# Designing a minibinder for a sunflower phytocyanin domain

The target is a phytocyanin (cupredoxin) domain from Helianthus annuus.

Target sequence: MTSLKLNLVVVTTIVVAYLHFPTTMASNNWIVGGPRGWIVPPNPDYYESWKKGKEFFNSDEYWFVFKNRSHNVIDVNKEAFDACDPNKDTNATYITETRTRGVVFMTAGIKYLICSHHCSKGHKIMIDVKESKEEW

Starting binder: QYIFNFSDEKDLIYYIKNFKRIIKELKEAQELGPPFGVGADEDDFKDMIEVLKEEIKELKKKLKKLRSQ

Backbone model:
């Protein structure tokens, strides 16, 4: 207990995760990117740092919060993600075009999410979504 | 996937409740003090809380309008 209080970065991450989980056993409510939200990353490891120490499940909620209304969120395949071009995925899903939006992924697997406006500047995230056990 | 819908009354009620809870959690994390992770600072927490408060205001307006129909 005392060591968790002294490691503030770990404690902050753990507290946010547990506070999203007070009465439900199977789901979290993630703000993708944490307190800075869905932004063009200020450094290359921004989204990887946010993911560190977290597990992501198909029952969780993923919130993309924008301060300015000029971003979007598109669920794409790996080819489109790597190319930063949603037209490389004929099954791309436009989660939102202008507004903060939440999503639940119904299936496990790797999810590739981009802002098509700023993807080449790193405005994208890969999330390894695991299968939620039995609670559904 | 399920994308939450701003014109569905159940979704609007859930968003408002959920954003209020997230604001509470952000304030509690802010009270723990730096470092905040992901390069965040005090102003990042304040800005996110304000964004969520504005979203709640808009959702309450939509809910009131939907209920008046």
């Amino acid at each position: 207990m005392t060591s968790l209080k002294l490691n503030l970065v770990v404690v902050t991450t753990i507290v946010v995760a547990y506070l999203h989980f007070p009465t439900t056993m199977a789901s979290n409510n993630w703000i993708v990117g944490g307190p800075r939200g869905w932004i063009v990353p200020p450094n290359p490891d921004y989204y990887e740092s946010w993911k560190k120490g977290k597990e992501f499940f198909n029952s969780d909620e993923y919130w993309f919060v924008f301060k300015n209304r000029s971003h979007n969120v598109i669920d794409v395949n790996k080819e489109a993600f790597d190319a930063c071009d949603p037209n490389k995925d004929t099954n791309a899903t436009y989660i939102t075009e202008t507004r903060t939006r939440g999503v639940v992924f119904m299936t496990a697997g790797i999810k590739y999410l981009i802002c098509s406006h700023h993807c080449s500047k790193g405005h994208k995230i890969m999330i390894d979504v695991k299968e939620s056990k039995e609670e559904w | 996937q399920y994308i939450f819908n701003f014109s569905d009354e159940k979704d609007l009620i859930y968003y408002i409740k959920n954003f209020k809870r997230i604001i509470k959690e952000l304030k509690e994390a802010q009270e723990l003090g730096p470092p905040f992770g992901v390069g965040a600072d005090e102003d990042d927490f304040k800005d996110m809380i304000e964004v969520l408060k504005e979203e709640i205001k808009e959702l309450k307006k939509k809910l009131k309008k939907l209920r008046s129909q």

All structures and effects on binding described here are computed predictions, not measurements.

## 1. Y2L, I3L and P35A

What do Y2L, I3L and P35A do in the binder's loops? Its Tyr2 forms a backbone hydrogen bond with target Val104, its Ile3 rests against target Ile95 and Arg101, and its Pro35 has no consistent partner.

Result: The variant is predicted to be deleterious, so the starting binder remains the parent sequence. No reliable binding pose emerges, leaving the cause unresolved.

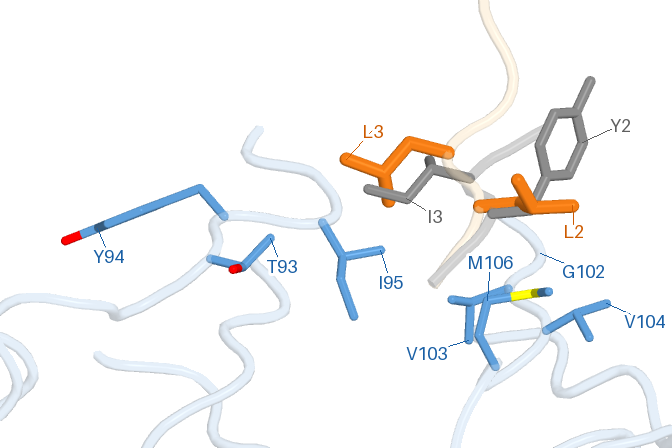
I3L and Y2L near target Ile95 and Val104, with old side chains gray, new ones orange and target residues blue. These views use one predicted model apiece and draw its polar contacts as dashes; the text goes by what most predictions agree on, which may be fewer bonds.

## 2. Y14H and I22F

How do Y14H and I22F affect the binder's first helix? Its Tyr14 hydrogen-bonds to and lies against target Glu61, while its Ile22 touches target Ile31.

Result: This variant outperforms the parent sequence by a wide margin in silico, and both mutations are kept. His14 preserves the Glu61 contacts and adds target Trp63, while Phe22 spans target Asn29, Ile31 and Trp63. Binder Tyr15 also reaches target Arg101. The new rings probably cover the target's sheet more fully, though neither can be credited alone.

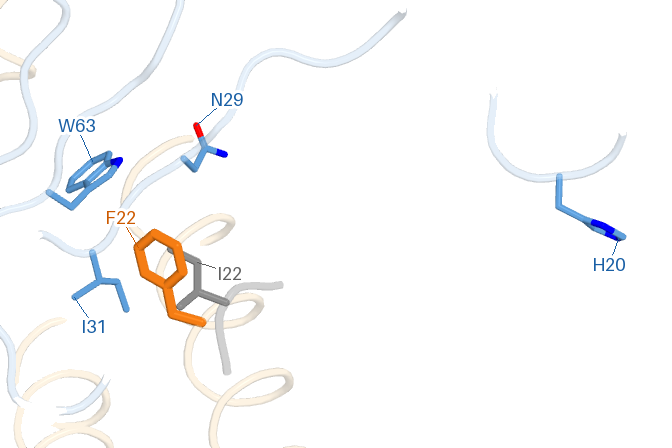
I22F beside target Asn29, Ile31 and Trp63.

## 3. F4W

What happens when F4W enlarges a ring in the binder's N-terminal loop? Phe4 sits against target Glu61, Trp63, Gly102, Val103 and Val104, with backbone hydrogen bonds to Arg101 and Gly102.

Result: The mutation is predicted to be harmful and is dropped. Trp4 retains target Glu61, Trp63 and Gly102 but loses both valines and the Arg101 bond, and binder Ile3 also leaves Arg101. The indole may be too bulky to seat in the same way.

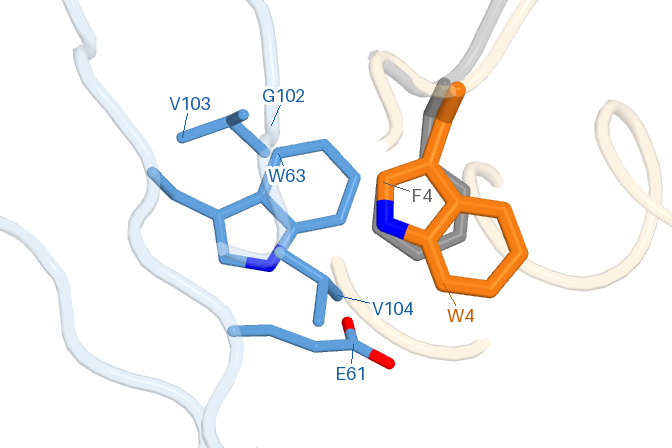
F4W among target Glu61, Trp63, Gly102, Val103 and Val104.

## 4. D44M, E55P and K62V

How does the binder's second helix respond to D44M, E55P and K62V? Its Asp44 and Glu55 form salt bridges with target Arg36 and Arg99, respectively, and its Lys62 places a like charge near Arg99.

Result: The combination is predicted to be strongly deleterious and is discarded. The binder cannot be placed with confidence. Removing two arginine partners and putting proline into a helix are both plausible causes.

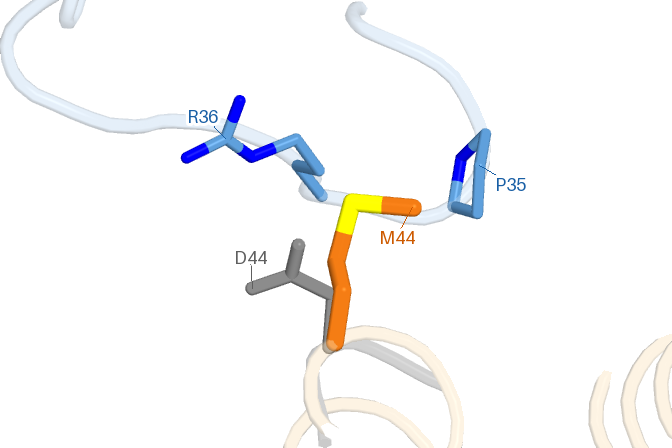
D44M near target Pro35 and Arg36, with the variant superimposed on the parent sequence's pose.

## 5. H14K

What follows when H14K trades a ring for a positive charge? Binder His14 hydrogen-bonds to target Glu61 and lies against both Glu61 and Trp63.

Result: The variant underperforms badly in silico, so His14 stays. Lys14 forms a salt bridge with Glu61 but gives up Trp63. Binder Phe4 and Tyr15 lose contacts with target Arg101, and binder Asn18 leaves Trp63. Charge pairing apparently cannot replace a ring that both packs and hydrogen-bonds.

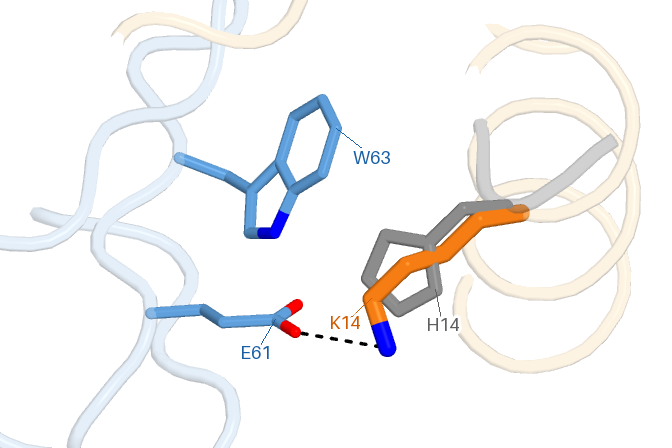
H14K beside target Glu61 and Trp63.

## 6. Y15K

What does Y15K do one position along the helix? Binder Tyr15 leans on target Trp63 and Arg101.

Result: The change is predicted to be neutral and is not adopted. Lys15 keeps only Trp63. Binder Gln1 gains a hydrogen bond to target Thr93, while binder Ile3, Phe6 and Asn18 lose some packing. Lysine's hydrocarbon stem may stand in for part of the ring.

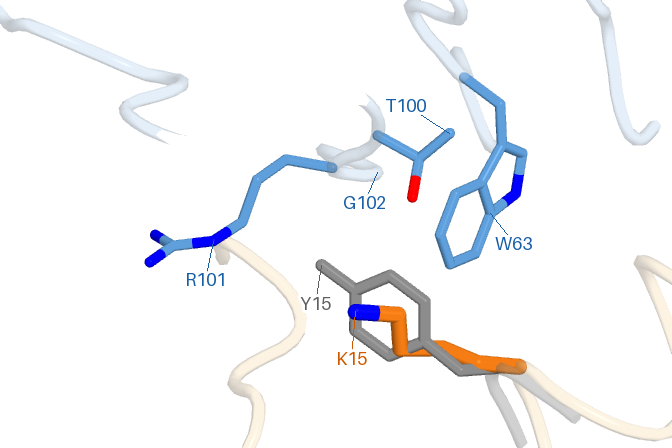
Y15K with target Trp63, Thr100, Arg101 and Gly102.

## 7. F19Y

Does the hydroxyl added by F19Y matter? Binder Phe19, in the first helix, contacts target Trp63 and Thr100.

Result: Tyrosine is predicted to be harmless but no improvement, and Phe19 remains. Tyr19 still touches Trp63 and now hydrogen-bonds to Thr100. That bond may merely repay the cost of taking the hydroxyl out of water.

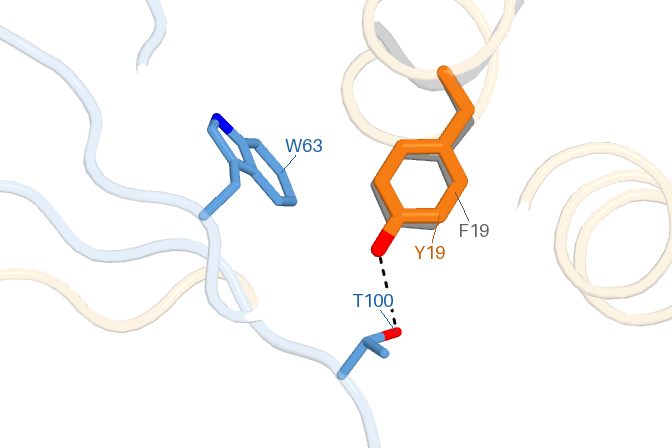
F19Y next to target Trp63 and Thr100.

## 8. Q1W and E55Q

What comes of pairing Q1W with E55Q? The binder's terminal Gln1 rests on target Val103 and Phe105, and its helical Glu55 pairs with target Arg99.

Result: The pair is predicted to be very harmful and is rejected. The binder takes a different pose in which neither new residue holds a lasting contact. Disturbed terminal packing, the lost charge or both could be responsible.

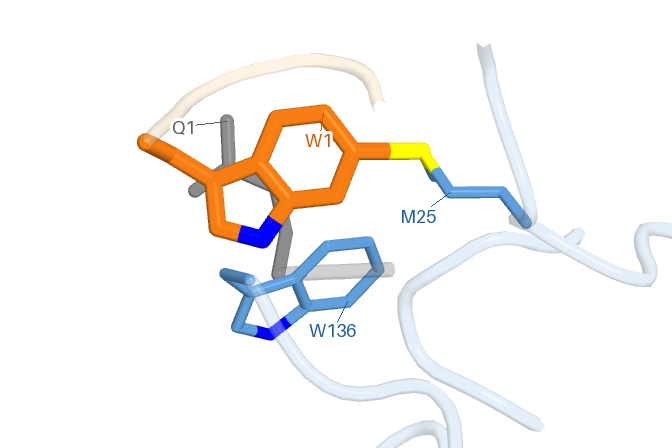
Q1W with target Met25 and Trp136, the old binder superimposed on the new pose.

## 9. N5L

How does N5L affect the N-terminal loop? Binder Asn5 only grazes target Arg101.

Result: A strongly deleterious effect is predicted, and Asn5 is retained. Leu5 reaches target Trp63, but binder Gln1 leaves target Val103 and Phe105, and binder Tyr2 loses its backbone bond to target Val104. Burying the leucine may pull the terminus off the target's strand.

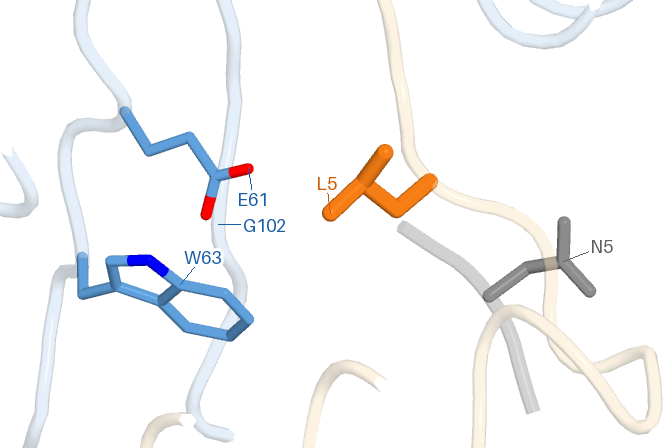
N5L near target Glu61, Trp63 and Gly102, the old binder superimposed on the new pose.

## 10. F4L and E55L

What if F4L and E55L put leucines in the binder's N-terminal loop and second helix? Its Phe4 lies across target Glu61, Trp63 and Gly102 through Val104, and its Glu55 forms a salt bridge with target Arg99.

Result: In silico the variant greatly underperforms the parent sequence and is set aside. The pose changes, leaving Leu4 without a stable partner and Leu55 just brushing target Ile14. Two anchors have probably been removed, though their effects cannot be separated.

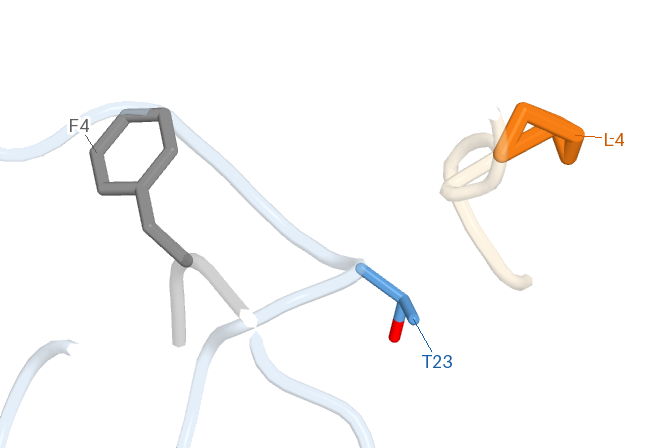
F4L with target Thr23, the old binder superimposed on the new pose.

## 11. F36M, V38L and M48I

How do the hydrophobic swaps F36M, V38L and M48I fare? In the binder's middle loop, Phe36 skims target Pro35, while Val38 nestles among target Pro35, Tyr46, Ser49 and Trp50 and makes a backbone hydrogen bond to Arg36. Binder Met48, in the second helix, touches target Pro35, Arg36 and Val65.

Result: Together they are predicted to be harmful, and none is kept. Met36 and Leu38 make no lasting contact, Ile48 retains only Val65, and binder Gly39 loses its backbone bond to target Arg36. Side-chain shape seems to matter here beyond hydrophobicity.

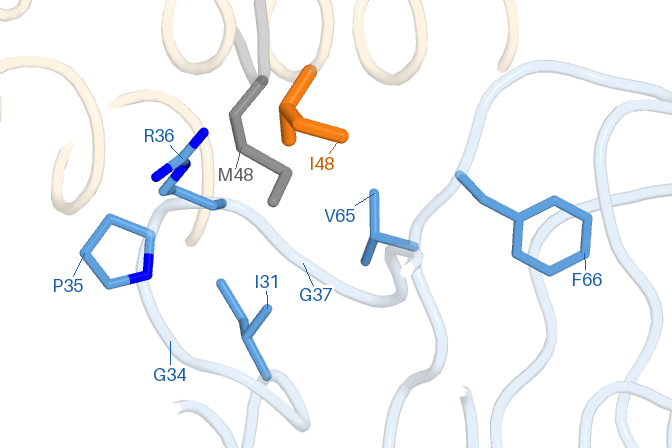
M48I near target Pro35, Arg36 and Val65.

## 12. L59D

What does a negative charge from L59D do in the second helix? Binder Leu59 has no regular contact with the target.

Result: The mutation is predicted to be beneficial and joins the parent sequence. Asp59 forms a salt bridge with target Arg99. Binder Tyr15 and Glu55 gain hydrogen bonds to target Thr100, although binder Asn18 loses one to target Glu61. The added acid likely helps secure the helix against this positively charged loop.

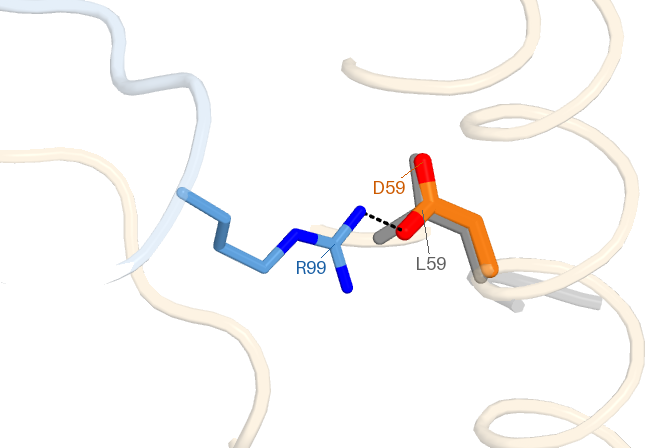
L59D beside target Arg99.

## 13. A40N

What happens when A40N puts a larger, polar residue in the middle loop? Binder Ala40 sits against target Pro35 and Arg36.

Result: This variant underperforms in silico, so Ala40 stays. Asn40 keeps only Arg36, binder Val38 also loses Pro35, and binder Tyr15 lets go of target Thr100 and Arg101. Contacts gained elsewhere do not compensate. Asparagine may fit poorly against the nonpolar proline ring.

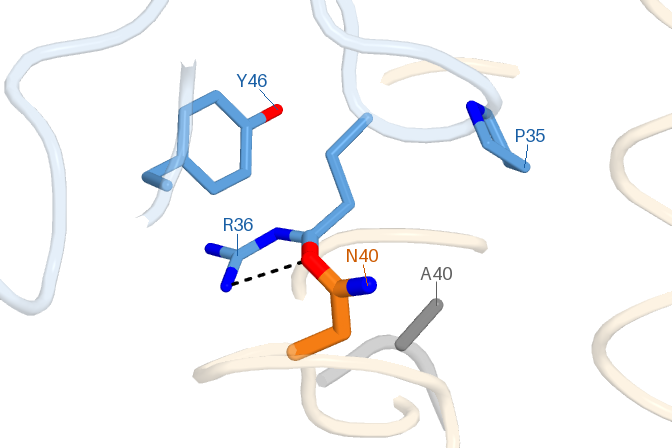
A40N with target Pro35, Arg36 and Tyr46.

## 14. F4Y and D44E

What is the effect of the conservative mutations F4Y and D44E? Binder Phe4 covers the target patch around Trp63 and Val103, while binder Asp44 both lies against and pairs with target Arg36.

Result: They are predicted to be highly deleterious and are not carried forward. Tyr4 adds a hydrogen bond to target Glu61 but loses Val103, and Glu44 keeps the salt bridge without the packing. Binder Ile3, Val38 and Gly39 lose contacts with target Arg101, Trp50 and Arg36, respectively. Extra length at either position may upset a close fit.

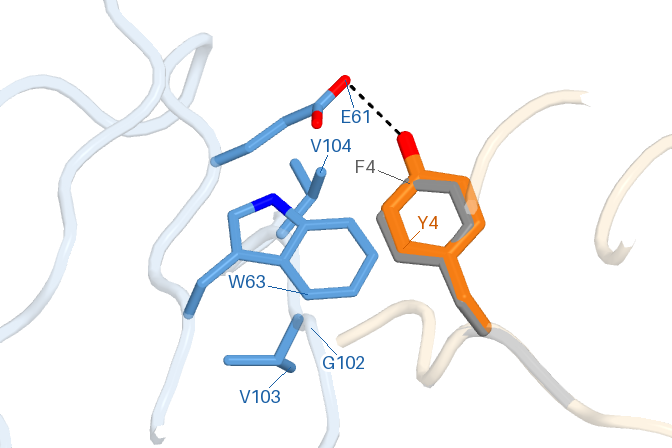
F4Y among target Glu61, Trp63, Gly102, Val103 and Val104.

## 15. F6L, G37E and E58L

How do F6L, G37E and E58L act together? In the binder's loops, Phe6 contacts target Arg99 and Arg101, and Gly37 has no steady partner. Binder Glu58, in the second helix, lightly touches Arg99.

Result: The set is predicted to be helpful, and all three are kept. Leu6 retains Arg101, Glu37 forms a salt bridge with target Lys54, and Leu58 brushes target Arg69 and Arg99. Binder Tyr15, Gly39 and Glu55 lose hydrogen bonds. The new charge pair may outweigh those losses, but no variant isolates it.

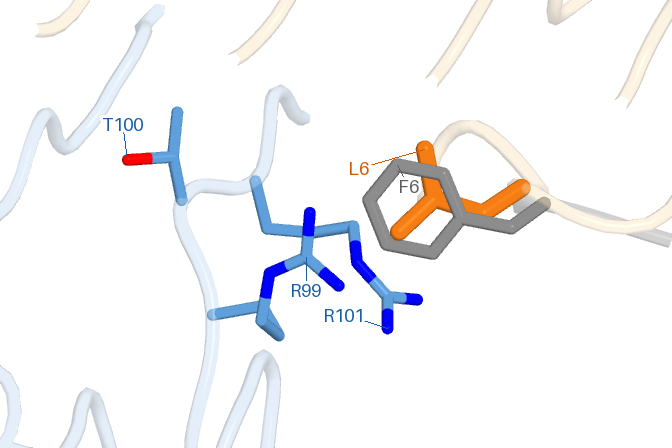
F6L near target Arg99, Thr100 and Arg101.

## 16. N18V

What does N18V change in the first helix? Binder Asn18 hydrogen-bonds to target Asn29 and lies against both Asn29 and Trp63.

Result: Valine outperforms asparagine in silico and is adopted. It preserves the packing without the hydrogen bond. Binder Tyr15 now touches target Thr100 and bonds to its backbone, and binder Phe22 reaches target Trp30. A compact nonpolar residue may let the neighboring rings settle more closely.

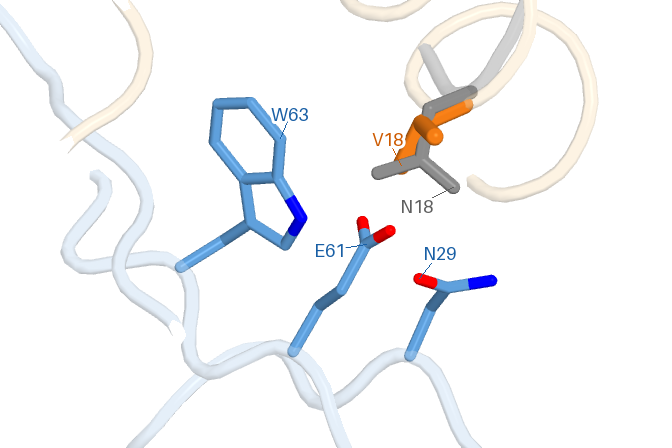
N18V beside target Asn29, Glu61 and Trp63.

## Which design comes out on top?

The overall best carries F6L, Y14H, N18V, I22F, G37E, E58L and L59D. It far outperforms the starting binder in silico, and its interface is predicted with confidence.

Final binder: QYIFNLSDEKDLIHYIKVFKRFIKELKEAQELGPPFEVGADEDDFKDMIEVLKEEIKLDKKKLKKLRSQ

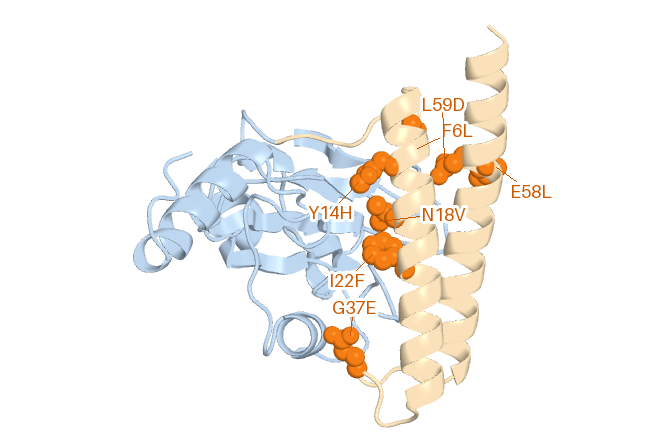
The whole final complex, with the target pale blue, the binder pale orange and side chains that differ from the start as orange spheres.

## What does this target want from a binder?

The predictions favor close coverage of target Trp63 and the surrounding sheet. The binder supplies it through Phe4, Phe19 and Phe22, a compact Val18, and a ring at position 14 that hydrogen-bonds to target Glu61. Binder position 15 tolerates lysine and position 19 tyrosine, whereas every variant replacing Phe4 fares worse, though only tryptophan is tested alone.

Around this center, the models favor a binder N-terminus whose backbone pairs with target Gly102 and Val104, and binder Val38, Ala40 and Met48 fitted around target Pro35. Acidic binder residues meet the target's positive charges: Glu37 with Lys54, Asp44 with Arg36, and Glu55 and Asp59 with Arg99. Of these, only Asp59 has an individually isolated predicted benefit.

The predictions argue against lysine at binder position 14, leucine at 5 and asparagine at 40. Less directly, they discourage removing the acid at 55 or reshaping the residues that surround target Pro35 and Arg36. A new contact is not enough in these models if it comes at the expense of established packing and backbone pairing.